Biochemist: The target is a bacterial PhzF family phenazine biosynthesis protein: MRYYHVDVFAYEPMTGNGLTVVFPDEQLDPALMLKITREFKQFETIFVFPELSGVYPVRIFTVEEELEFAGHPMLGAAAVIHSVYTERDMTADILLDTDGRIIMLKSVKTEAGFTVTMNQGQADFICSLNSDDYLEILQASNLKPEDLHPDYPVEVVSTGLPYMLLPVINAIDKIRICRPDFEVLLAVFGAKFAYFFDPETLECRTWDNLGVVEDVATGSAAGPLCAYLVKHGFDSADEDIEIRQGRFIGRASSITGEVNGQTNDVSISGGVTFFSEGEISVLE

The starting design is an 89-residue minibinder: MKLISREVIGGEKDKKDNNKNNRRAGIVKLYYEDGKLMARIQVYSRKRELLEEEIYEVKDKDEAKSLAREIFKKYGLDPDVKIIPARPT

Predicted complex (target, then binder):
């Protein structure tokens, strides 16, 4: 089986969020796909199966589980498909089927690799929090009320996964999830995860709800943040919004978002750079 | 044996329950224990009080979704149960 190691939300190798892209010739046992994912030890592995009527079936795994959808694996897979099958074209529309959902990705060849864009649809604004609502969440994040930006509301926004957006000022480096019940603190406001951002720099951070694993570059949160920024007039529709993440774990990343001024659709774009490729010796 | 945790959050989408004070949070986790796939299903009040916790041995994620759907309906939660990643993506 052919594989490619790419870095997503990256404009040079060894930055951004790493991804293994695997091309099986036939269906695989899910247990084998999980073992392959664990062997590579990237945050995700995406398996790209043979094309069917212009659509590539995909399956996405973490070291823990199969995912029905994940943003950066889709972007990385689209770039590899463009590179392998249609490299001569400067642009390509790539159709992926994930768990019966067809996703279109636009891939553009660049000097450094590829830039891939995915439309996430319209954002859902789930909940707005006042100071009585978020005080305990700030404490659970190693933050004080003074660390919250006074002009930016705390809101729960989703383009697929609901994120509590926490605007911090001069505090991005001190955030630490420090309560075992952080999940429940968020859940009662309809949020799955927290996404902390500094409004002045658009530097962002997020973790699992135990604070153990910091994510490198979070496309599922960047979409909600871009929609939030445009809704409140902090940024402009139809213009690129650059979001930075991953610095604290040595994997600097850049996520570009855009909100369509006519439809309010949110699109996320990122660079994809190739690091390595090879053959998996495991028989199919 | 490795534990797998998945989380599902339900909202107030049942139109029959218009009482804002009845907002709930539903959480479903899948994990392995002693070679068995387990589902832990929890419902919390808006004040984060645990209203119900059920633990089942299940054959797959679809059985876990079906069990969670029945529990979530009792509390006016969205019956469209989705398995959410254990980590941000």
């Amino acid at each position: 089986m052919r594989y490619y190691h790419v870095d997503v939300f990256a404009y040079e190798p060894m930055t951004g969020n790493g991804l293994t892209v695997v091309f099986p010739d036939e269906q695989l046992d899910p247990a084998l796909m999980l073992k392959i994912t664990r062997e590579f030890k990237q945050f995700e592995t995406i398996f790209v199966f043979p094309e069917l009527s212009g659509v590539y079936p995909v399956r996405i795994f973490t070291v823990e589980e199969e995912l029905e959808f994940a943003g950066h694996p889709m972007l990385g897979a689209a770039a590899v498909i463009h590179s392998v099958y249609t490299e001569r074209d400067m642009t390509a529309d790539i159709l992926l089927d994930t768990d019966g959902r067809i996703i279109m990705l636009k891939s553009v060849k660049t000097e450094a690799g590829f830039t891939v864009t995915m439309n996430q649809g319209q954002a859902d604004f789930i909940c707005s929090l006042n100071s009585d609502d978020y005080l305990e969440i700030l404490q659970a994040s190693n933050l004080k009320p003074e660390d919250l930006h006074p002009d930016y509301p705390v809101e729960v926004v989703s383009t697929g996964l609901p994120y509590m957006l926490l605007p911090v000022i001069n505090a991005i480096d001190k955030i630490r999830i420090c309560r075992p019940d952080f999940e429940v603190l968020l859940a009662v406001f309809g949020a799955k995860f927290a996404y902390f951002f500094d409004p002045e720099t658009l530097e962002c951070r997020t973790w699992d709800n135990l604070g153990v694993v910091e994510d490198v570059a979070t496309g599922s949160a960047a979409g909600p943040l871009c929609a939030y920024l445009v809704k409140h007039g902090f940024d402009s529709a139809d213009e690129d919004i650059e979001i930075r993440q991953g610095r604290f774990i040595g994997r600097a990343s850049s996520i570009t978002g855009e909100v369509n001024g006519q439809t309010n659709d949110v699109s996320i774009s990122g660079g994809v750079t190739f690091f390595s490729e090879g053959e998996i010796s495991v028989l199919e | 044996m490795k534990l797998i945790s998945r989380e599902v959050i339900g909202g107030e989408k049942d139109k029959k329950d218009n009482n804002k004070n009845n907002r709930r949070a539903g959480i479903v986790k899948l994990y392995y224990e002693d070679g068995k796939l387990m589902a832990r299903i929890q419902v919390y009040s808006r004040k984060r009080e645990l209203l119900e916790e059920e633990i089942y041995e299940v054959k797959d994620k679809d059985e876990a979704k079906s069990l969670a759907r029945e529990i979530f309906k009792k509390y006016g939660l969205d019956p469209d149960v989705k398995i959410i990643p254990a980590r941000p993506t």

Where do they meet?

Structural biologist: The binder's sheet and adjoining loops cover a target helix running from Glu183 to Phe189. Its C-terminal tail passes the target's Glu64, Glu65 and Leu161 to reach a pocket lined by Tyr163, Phe193, Thr206 and Trp207. All structures and binding effects here are computed predictions, not experimental measurements.

Biochemist: What does I84Y do? The binder's Ile84 rests against target Leu161 and Lys192.

Structural biologist: Predicted binding is improved. Tyrosine keeps both neighbours and also reaches target Pro162, so its broad ring probably covers this patch more fully. This mutant becomes the best design so far.

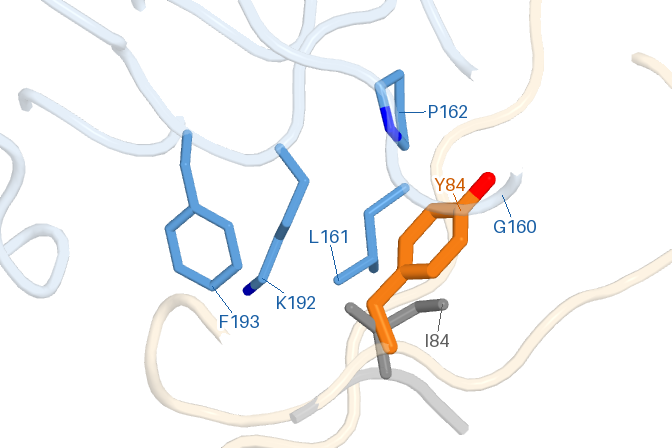
I84Y beside target Leu161, Pro162 and Lys192, with the old side chain gray, the new one orange and target residues blue. Throughout, dashed lines are the polar contacts of just the one model drawn; the text goes by what most predictions agree on, which may be fewer bonds.

Biochemist: On that background, what about R6K with S45Y? Binder Arg6 forms a salt bridge with target Glu65, and Ser45 grazes target Val188.

Structural biologist: The pair reduces predicted binding and is dropped. Lys6 pairs with target Glu183 instead, while Tyr45 finds no lasting partner. Either the exchanged bridge or the added bulk could be responsible.

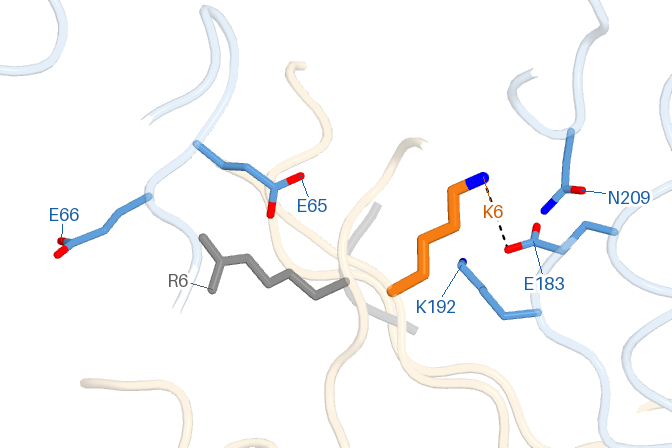
R6K with target Glu65 and Glu183.

Biochemist: And A86K, where the binder's backbone hydrogen-bonds to target Glu65?

Structural biologist: Predicted binding is unchanged, so alanine stays. Lysine makes the same bond, which presumably depends little on the side chain.

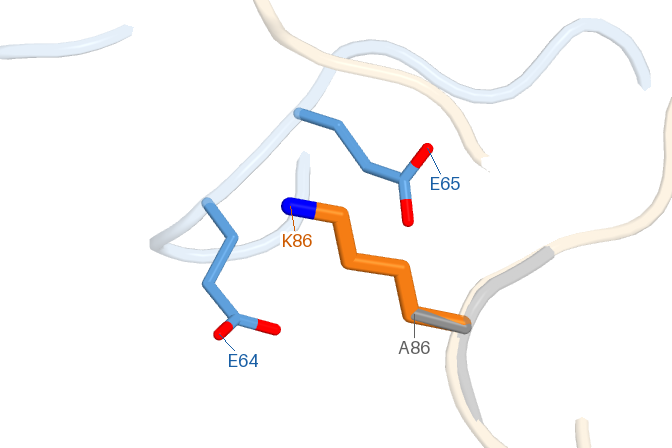
A86K near target Glu64 and Glu65.

Biochemist: P85Q and P88V replace tail prolines. Pro85 touches target Leu161, and Pro88 sits among the target's Tyr163, Phe193, Thr206 and Trp207. What happens?

Structural biologist: Predicted binding is reduced, and both prolines stay. Gln85 shifts to target Leu67, while Val88 trades target Tyr163 for Asp215. Proline restricts the backbone, so the tail may lose a useful shape, though neither replacement can be blamed alone.

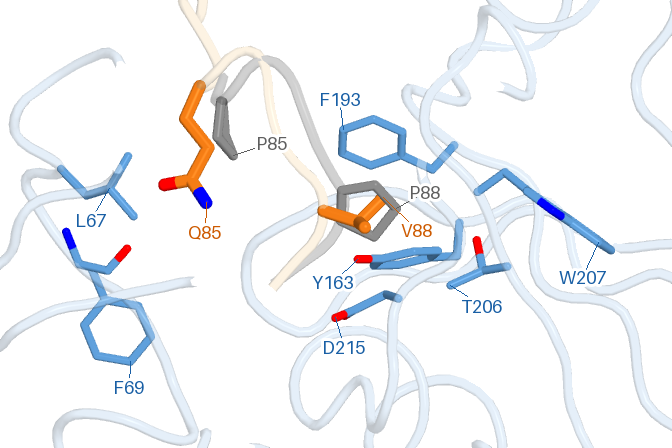
P85Q and P88V among target Leu67, Tyr163, Trp207 and Asp215.

Biochemist: How about K20M with R87I? Binder Lys20, in a loop, has no stable contact, while Arg87 bridges to target Glu64.

Structural biologist: They leave predicted binding unchanged and are not kept. Met20 lies against target Cys127 and Phe189, but Ile87 gives up the bridge and only skims the surface. A gain and a loss may cancel.

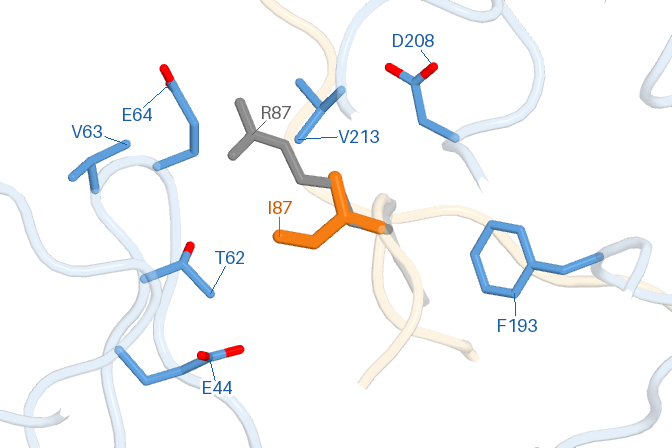
R87I near target Glu64, Phe193 and Asp208.

Biochemist: What of R23K with R48L, both in loops? Binder Arg23 contacts target Cys127, Val188 and Phe189. Arg48 pairs with target Glu136 and leans on Val184 and Leu185.

Structural biologist: Predicted binding is about the same, and both arginines remain. Lys23 only brushes its former neighbours. Leu48 loses the salt bridge but retains the nonpolar contacts, suggesting that this bridge is dispensable.

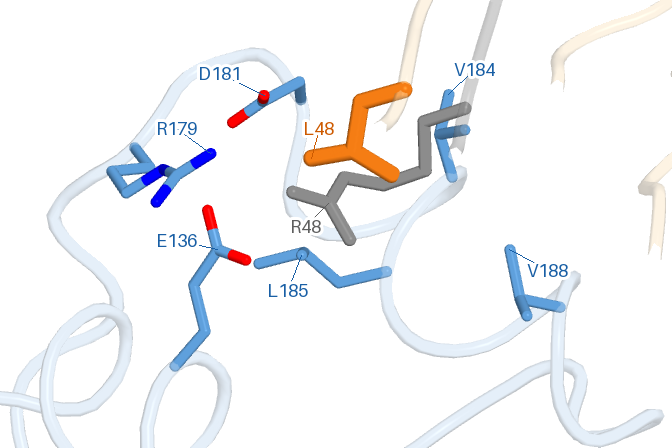
R48L with target Glu136, Val184 and Leu185.

Biochemist: And K15F with R87M? Binder Lys15 just reaches target Asp124 from a loop, and Arg87 has its bridge to target Glu64.

Structural biologist: Predicted binding is unchanged, so neither is adopted. Phe15 meets target Ile126, and Met87 meets target Asp208 and Val213. That packing may offset losing the Glu64 bridge and another between binder Lys61 and target Glu68.

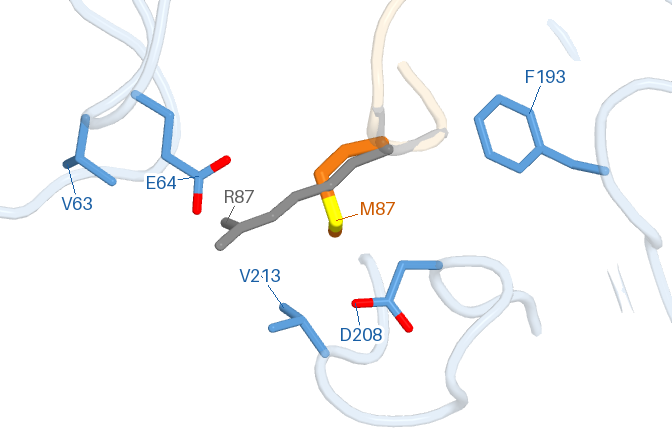
R87M near target Glu64, Asp208 and Val213.

Biochemist: What comes of I9R with R46K, again in loops? Binder Ile9 lies against target Lys192, and Arg46 forms a salt bridge with target Asp133.

Structural biologist: Predicted binding is greatly improved, making this the best design so far. Yet Arg9 has no persistent target contact, Lys46 merely grazes target Val188, and the only gain elsewhere is binder Lys61 settling against target Glu68. These contacts do not explain the improvement or show which replacement supplies it.

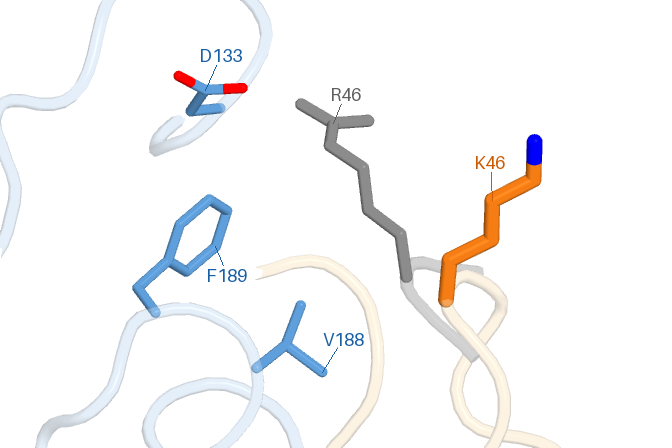
R46K beside target Asp133, Val188 and Phe189.

Biochemist: From there, what about R24K with R48P? Arg24, on the binder's second strand, brushes target Ala187. Arg48 bridges to target Glu136 and now touches Val184, Leu185 and Val188.

Structural biologist: This mutant has improved predicted binding, and both replacements carry forward. Lys24 lightly touches target Val188, while Pro48 keeps target Val184 and Leu185 without the bridge. Proline may steady the loop against the helix, but its effect is not separated from that of Lys24.

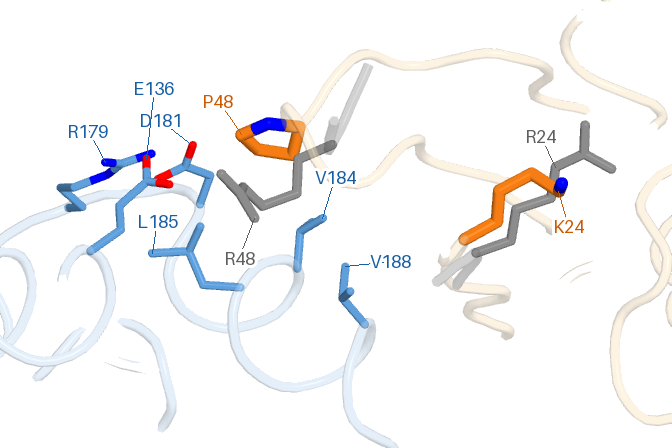
R24K and R48P with target Glu136, Val184, Leu185 and Val188.

Biochemist: How does K46R with T89E fare? In the best design so far, Lys46 now bridges to target Asp133 and contacts Val188, while Thr89 touches target Ala70.

Structural biologist: Predicted binding is unchanged, and neither is retained. Arg46 keeps lysine's partners and adds target Phe189. Glu89 hydrogen-bonds to the backbone of target Ala70, touches Leu161 and bonds to Ser220 through its own backbone. The cost of taking polar groups out of water may offset the new bonds.

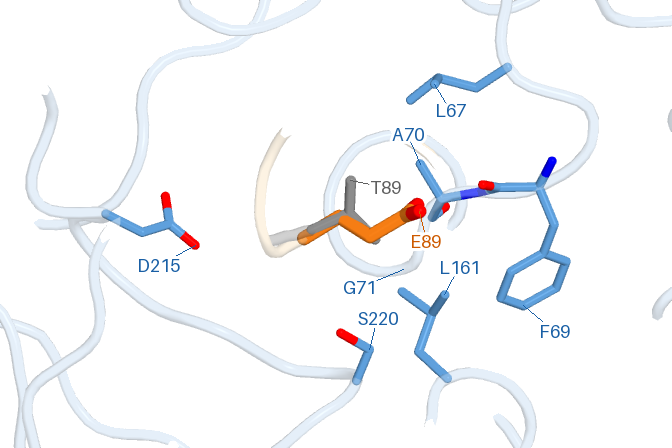
T89E among target Ala70, Leu161 and Ser220.

Biochemist: And K46L with P88T, changing the binder lysine paired with target Asp133 and the proline in the pocket?

Structural biologist: Predicted binding is greatly reduced, so both are discarded. Leu46 still touches target Val188 but cannot form the salt bridge. Thr88 hydrogen-bonds to target Asp215 and loses Trp207. Either loss, or both, could matter.

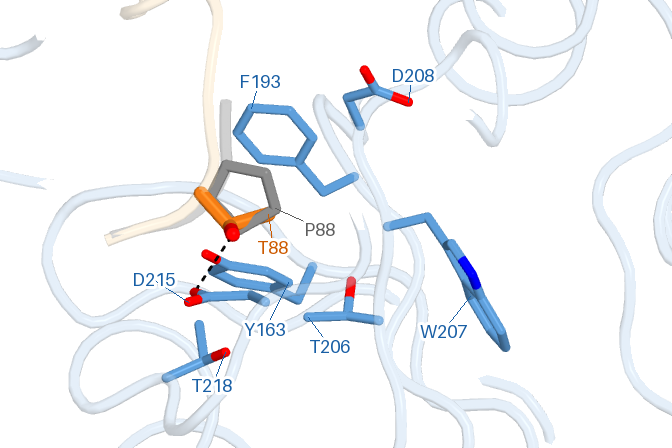
P88T with target Tyr163, Trp207 and Asp215.

Biochemist: What does P88R do alone, given that proline's contacts with the target's aromatic rings?

Structural biologist: It reduces predicted binding, so proline stays. Arg88 forms a salt bridge with target Asp215 and a hydrogen bond to the Trp207 backbone, but loses Tyr163. The pocket seems to suit a compact, rigid ring better than a long charged chain.

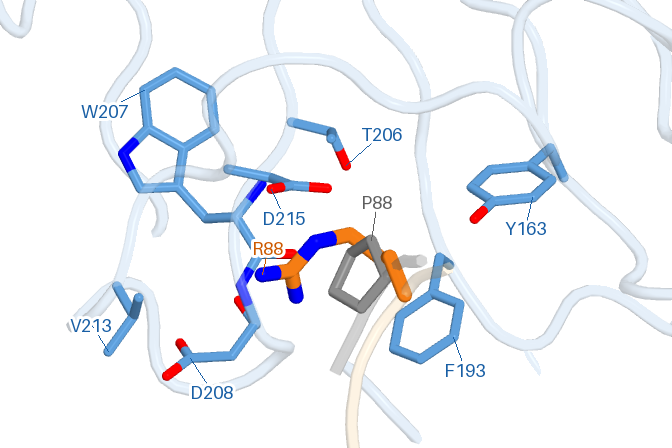
P88R near target Tyr163, Trp207 and Asp215.

Biochemist: What about P48I with P88I? Binder Pro48 rests on target Val184 and Leu185, and Pro88 occupies the pocket.

Structural biologist: Predicted binding is reduced, and the mutant is set aside. Ile48 adds target Asp181, while Ile88 gains target Asp215 and Thr218 but loses Tyr163. Nonpolar bulk apparently cannot stand in for proline at one or both positions.

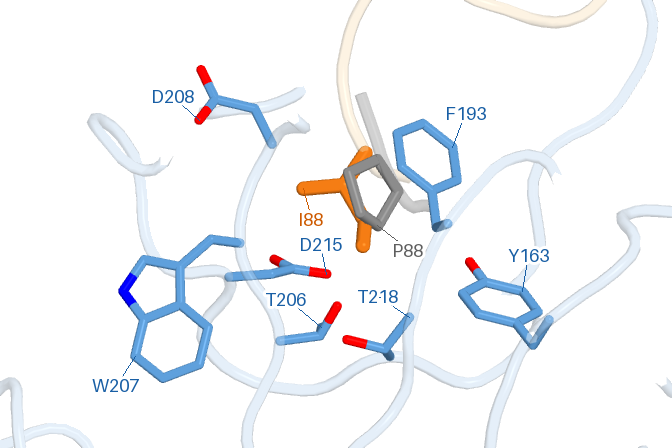
P88I among target Tyr163, Asp215 and Thr218.

Biochemist: How does A86K with T89Y compare? Binder Ala86 bonds to target Glu65 through its backbone, and Thr89 touches target Ala70.

Structural biologist: Predicted binding is unchanged, so neither is adopted. Lys86 keeps the bond and leans on target Glu64 and Glu65. Tyr89 spreads over target Leu67, Phe69, Ala70 and Leu161, with backbone bonds to Gly219 and Ser220, while binder Pro85 loses target Leu67. The contacts do not explain the lack of gain.

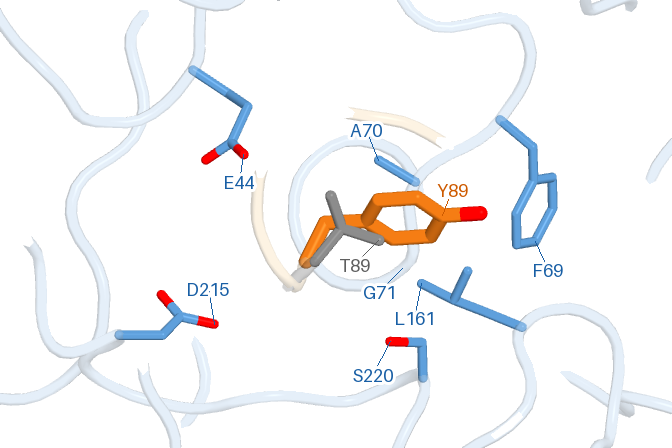
T89Y among target Phe69, Ala70, Leu161 and Ser220.

Biochemist: And A25Y paired with P88I? Ala25, on the binder's second strand, sits against target Ala187 and Val188, while Pro88 lies in the aromatic pocket.

Structural biologist: Here predicted binding is greatly reduced, and neither is kept. Tyr25 loses target Ala187, and binder Arg23 loses target Val188. Ile88 retains all of proline's partners and adds target Asp215 and Thr218, and the backbone of binder Pro85 bonds to target Lys192. Tyrosine may be too large where the sheet meets the helix, although no mutant tests it alone.

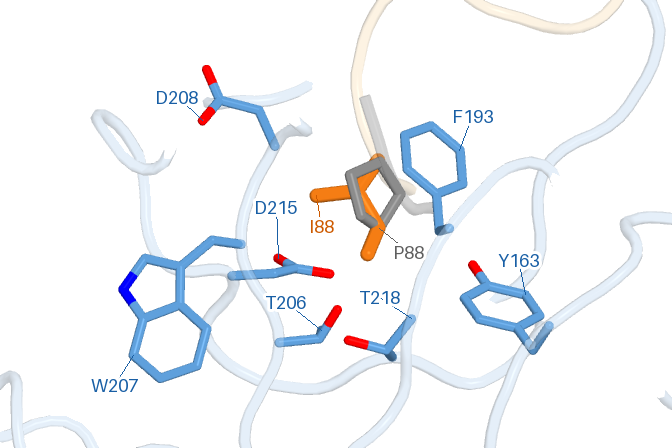
P88I with target Tyr163, Phe193, Trp207 and Thr218.

Biochemist: What happens with P88E alone, in the pocket where proline meets the aromatic rings?

Structural biologist: Predicted binding is reduced, and proline remains. Glu88 loses target Tyr163 and lies close to Asp215, where the negative charges probably repel. Binder Arg87 also loses its bridge to target Glu64.

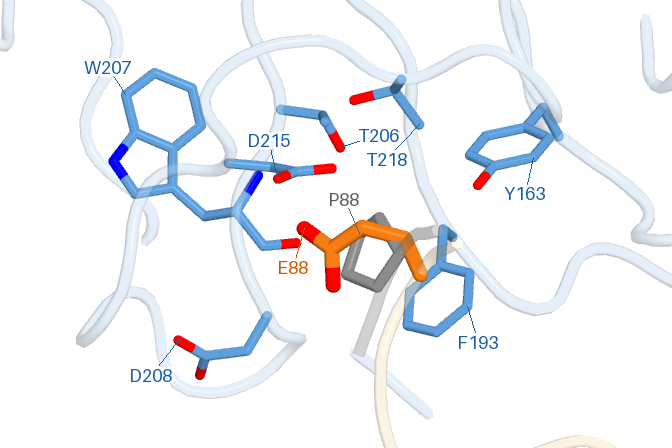
P88E near target Tyr163, Asp215 and Thr218.

Biochemist: And P48D with P88R, replacing the binder prolines on target Val184 and Leu185 and in the pocket?

Structural biologist: Predicted binding is greatly reduced, so both are dropped. Arg88 again bridges to target Asp215, this time keeping Tyr163. Asp48 loses target Leu185 and approaches Asp181. Since P88R alone costs less, aspartate probably adds a penalty through charge repulsion and poorer packing.

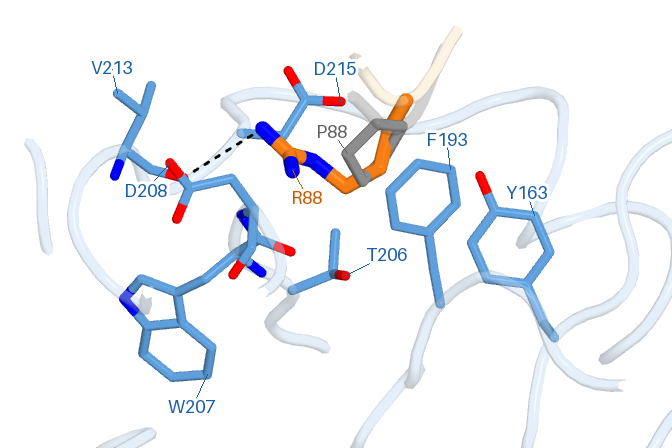
P88R among target Tyr163, Trp207, Val213 and Asp215.

Biochemist: Which design is best overall?

Structural biologist: The one carrying I9R, R24K, R46K, R48P and I84Y. Its predicted binding is greatly improved over the start, and its interface is modelled with confidence. Its sequence is: MKLISREVRGGEKDKKDNNKNNRKAGIVKLYYEDGKLMARIQVYSKKPELLEEEIYEVKDKDEAKSLAREIFKKYGLDPDVKIYPARPT

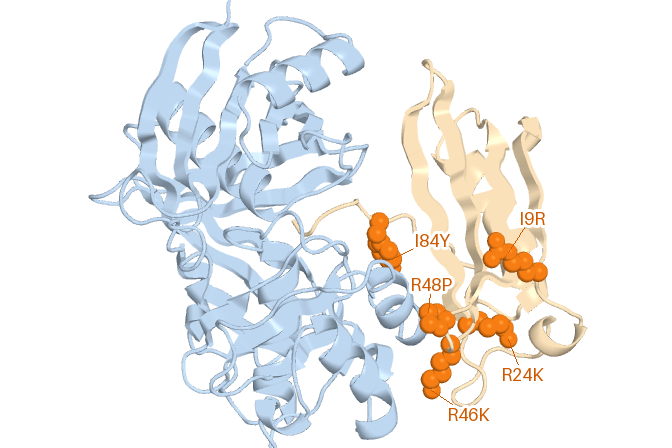
The final complex, with the target pale blue, the binder pale orange and side chains that differ from the start as orange spheres.

Biochemist: What does this target want from a binder?

Structural biologist: In the tail, the predictions favor proline at 88 for the aromatic pocket and tyrosine at 84 against target Leu161, Pro162 and Lys192. Along the target helix, they favor compact nonpolar residues such as binder Ala25 and Pro48, with a positive side chain at 46 near target Asp133. The gains involving binder positions 9, 24, 46 and 48 come in pairs, so individual credit is uncertain.

Binder positions 86, 87 and 89 tolerate the replacements tried, without predicted benefit. The predictions argue against replacing Pro88, even to gain a salt bridge, and more tentatively against an acid at 48 or a bulky ring at 25.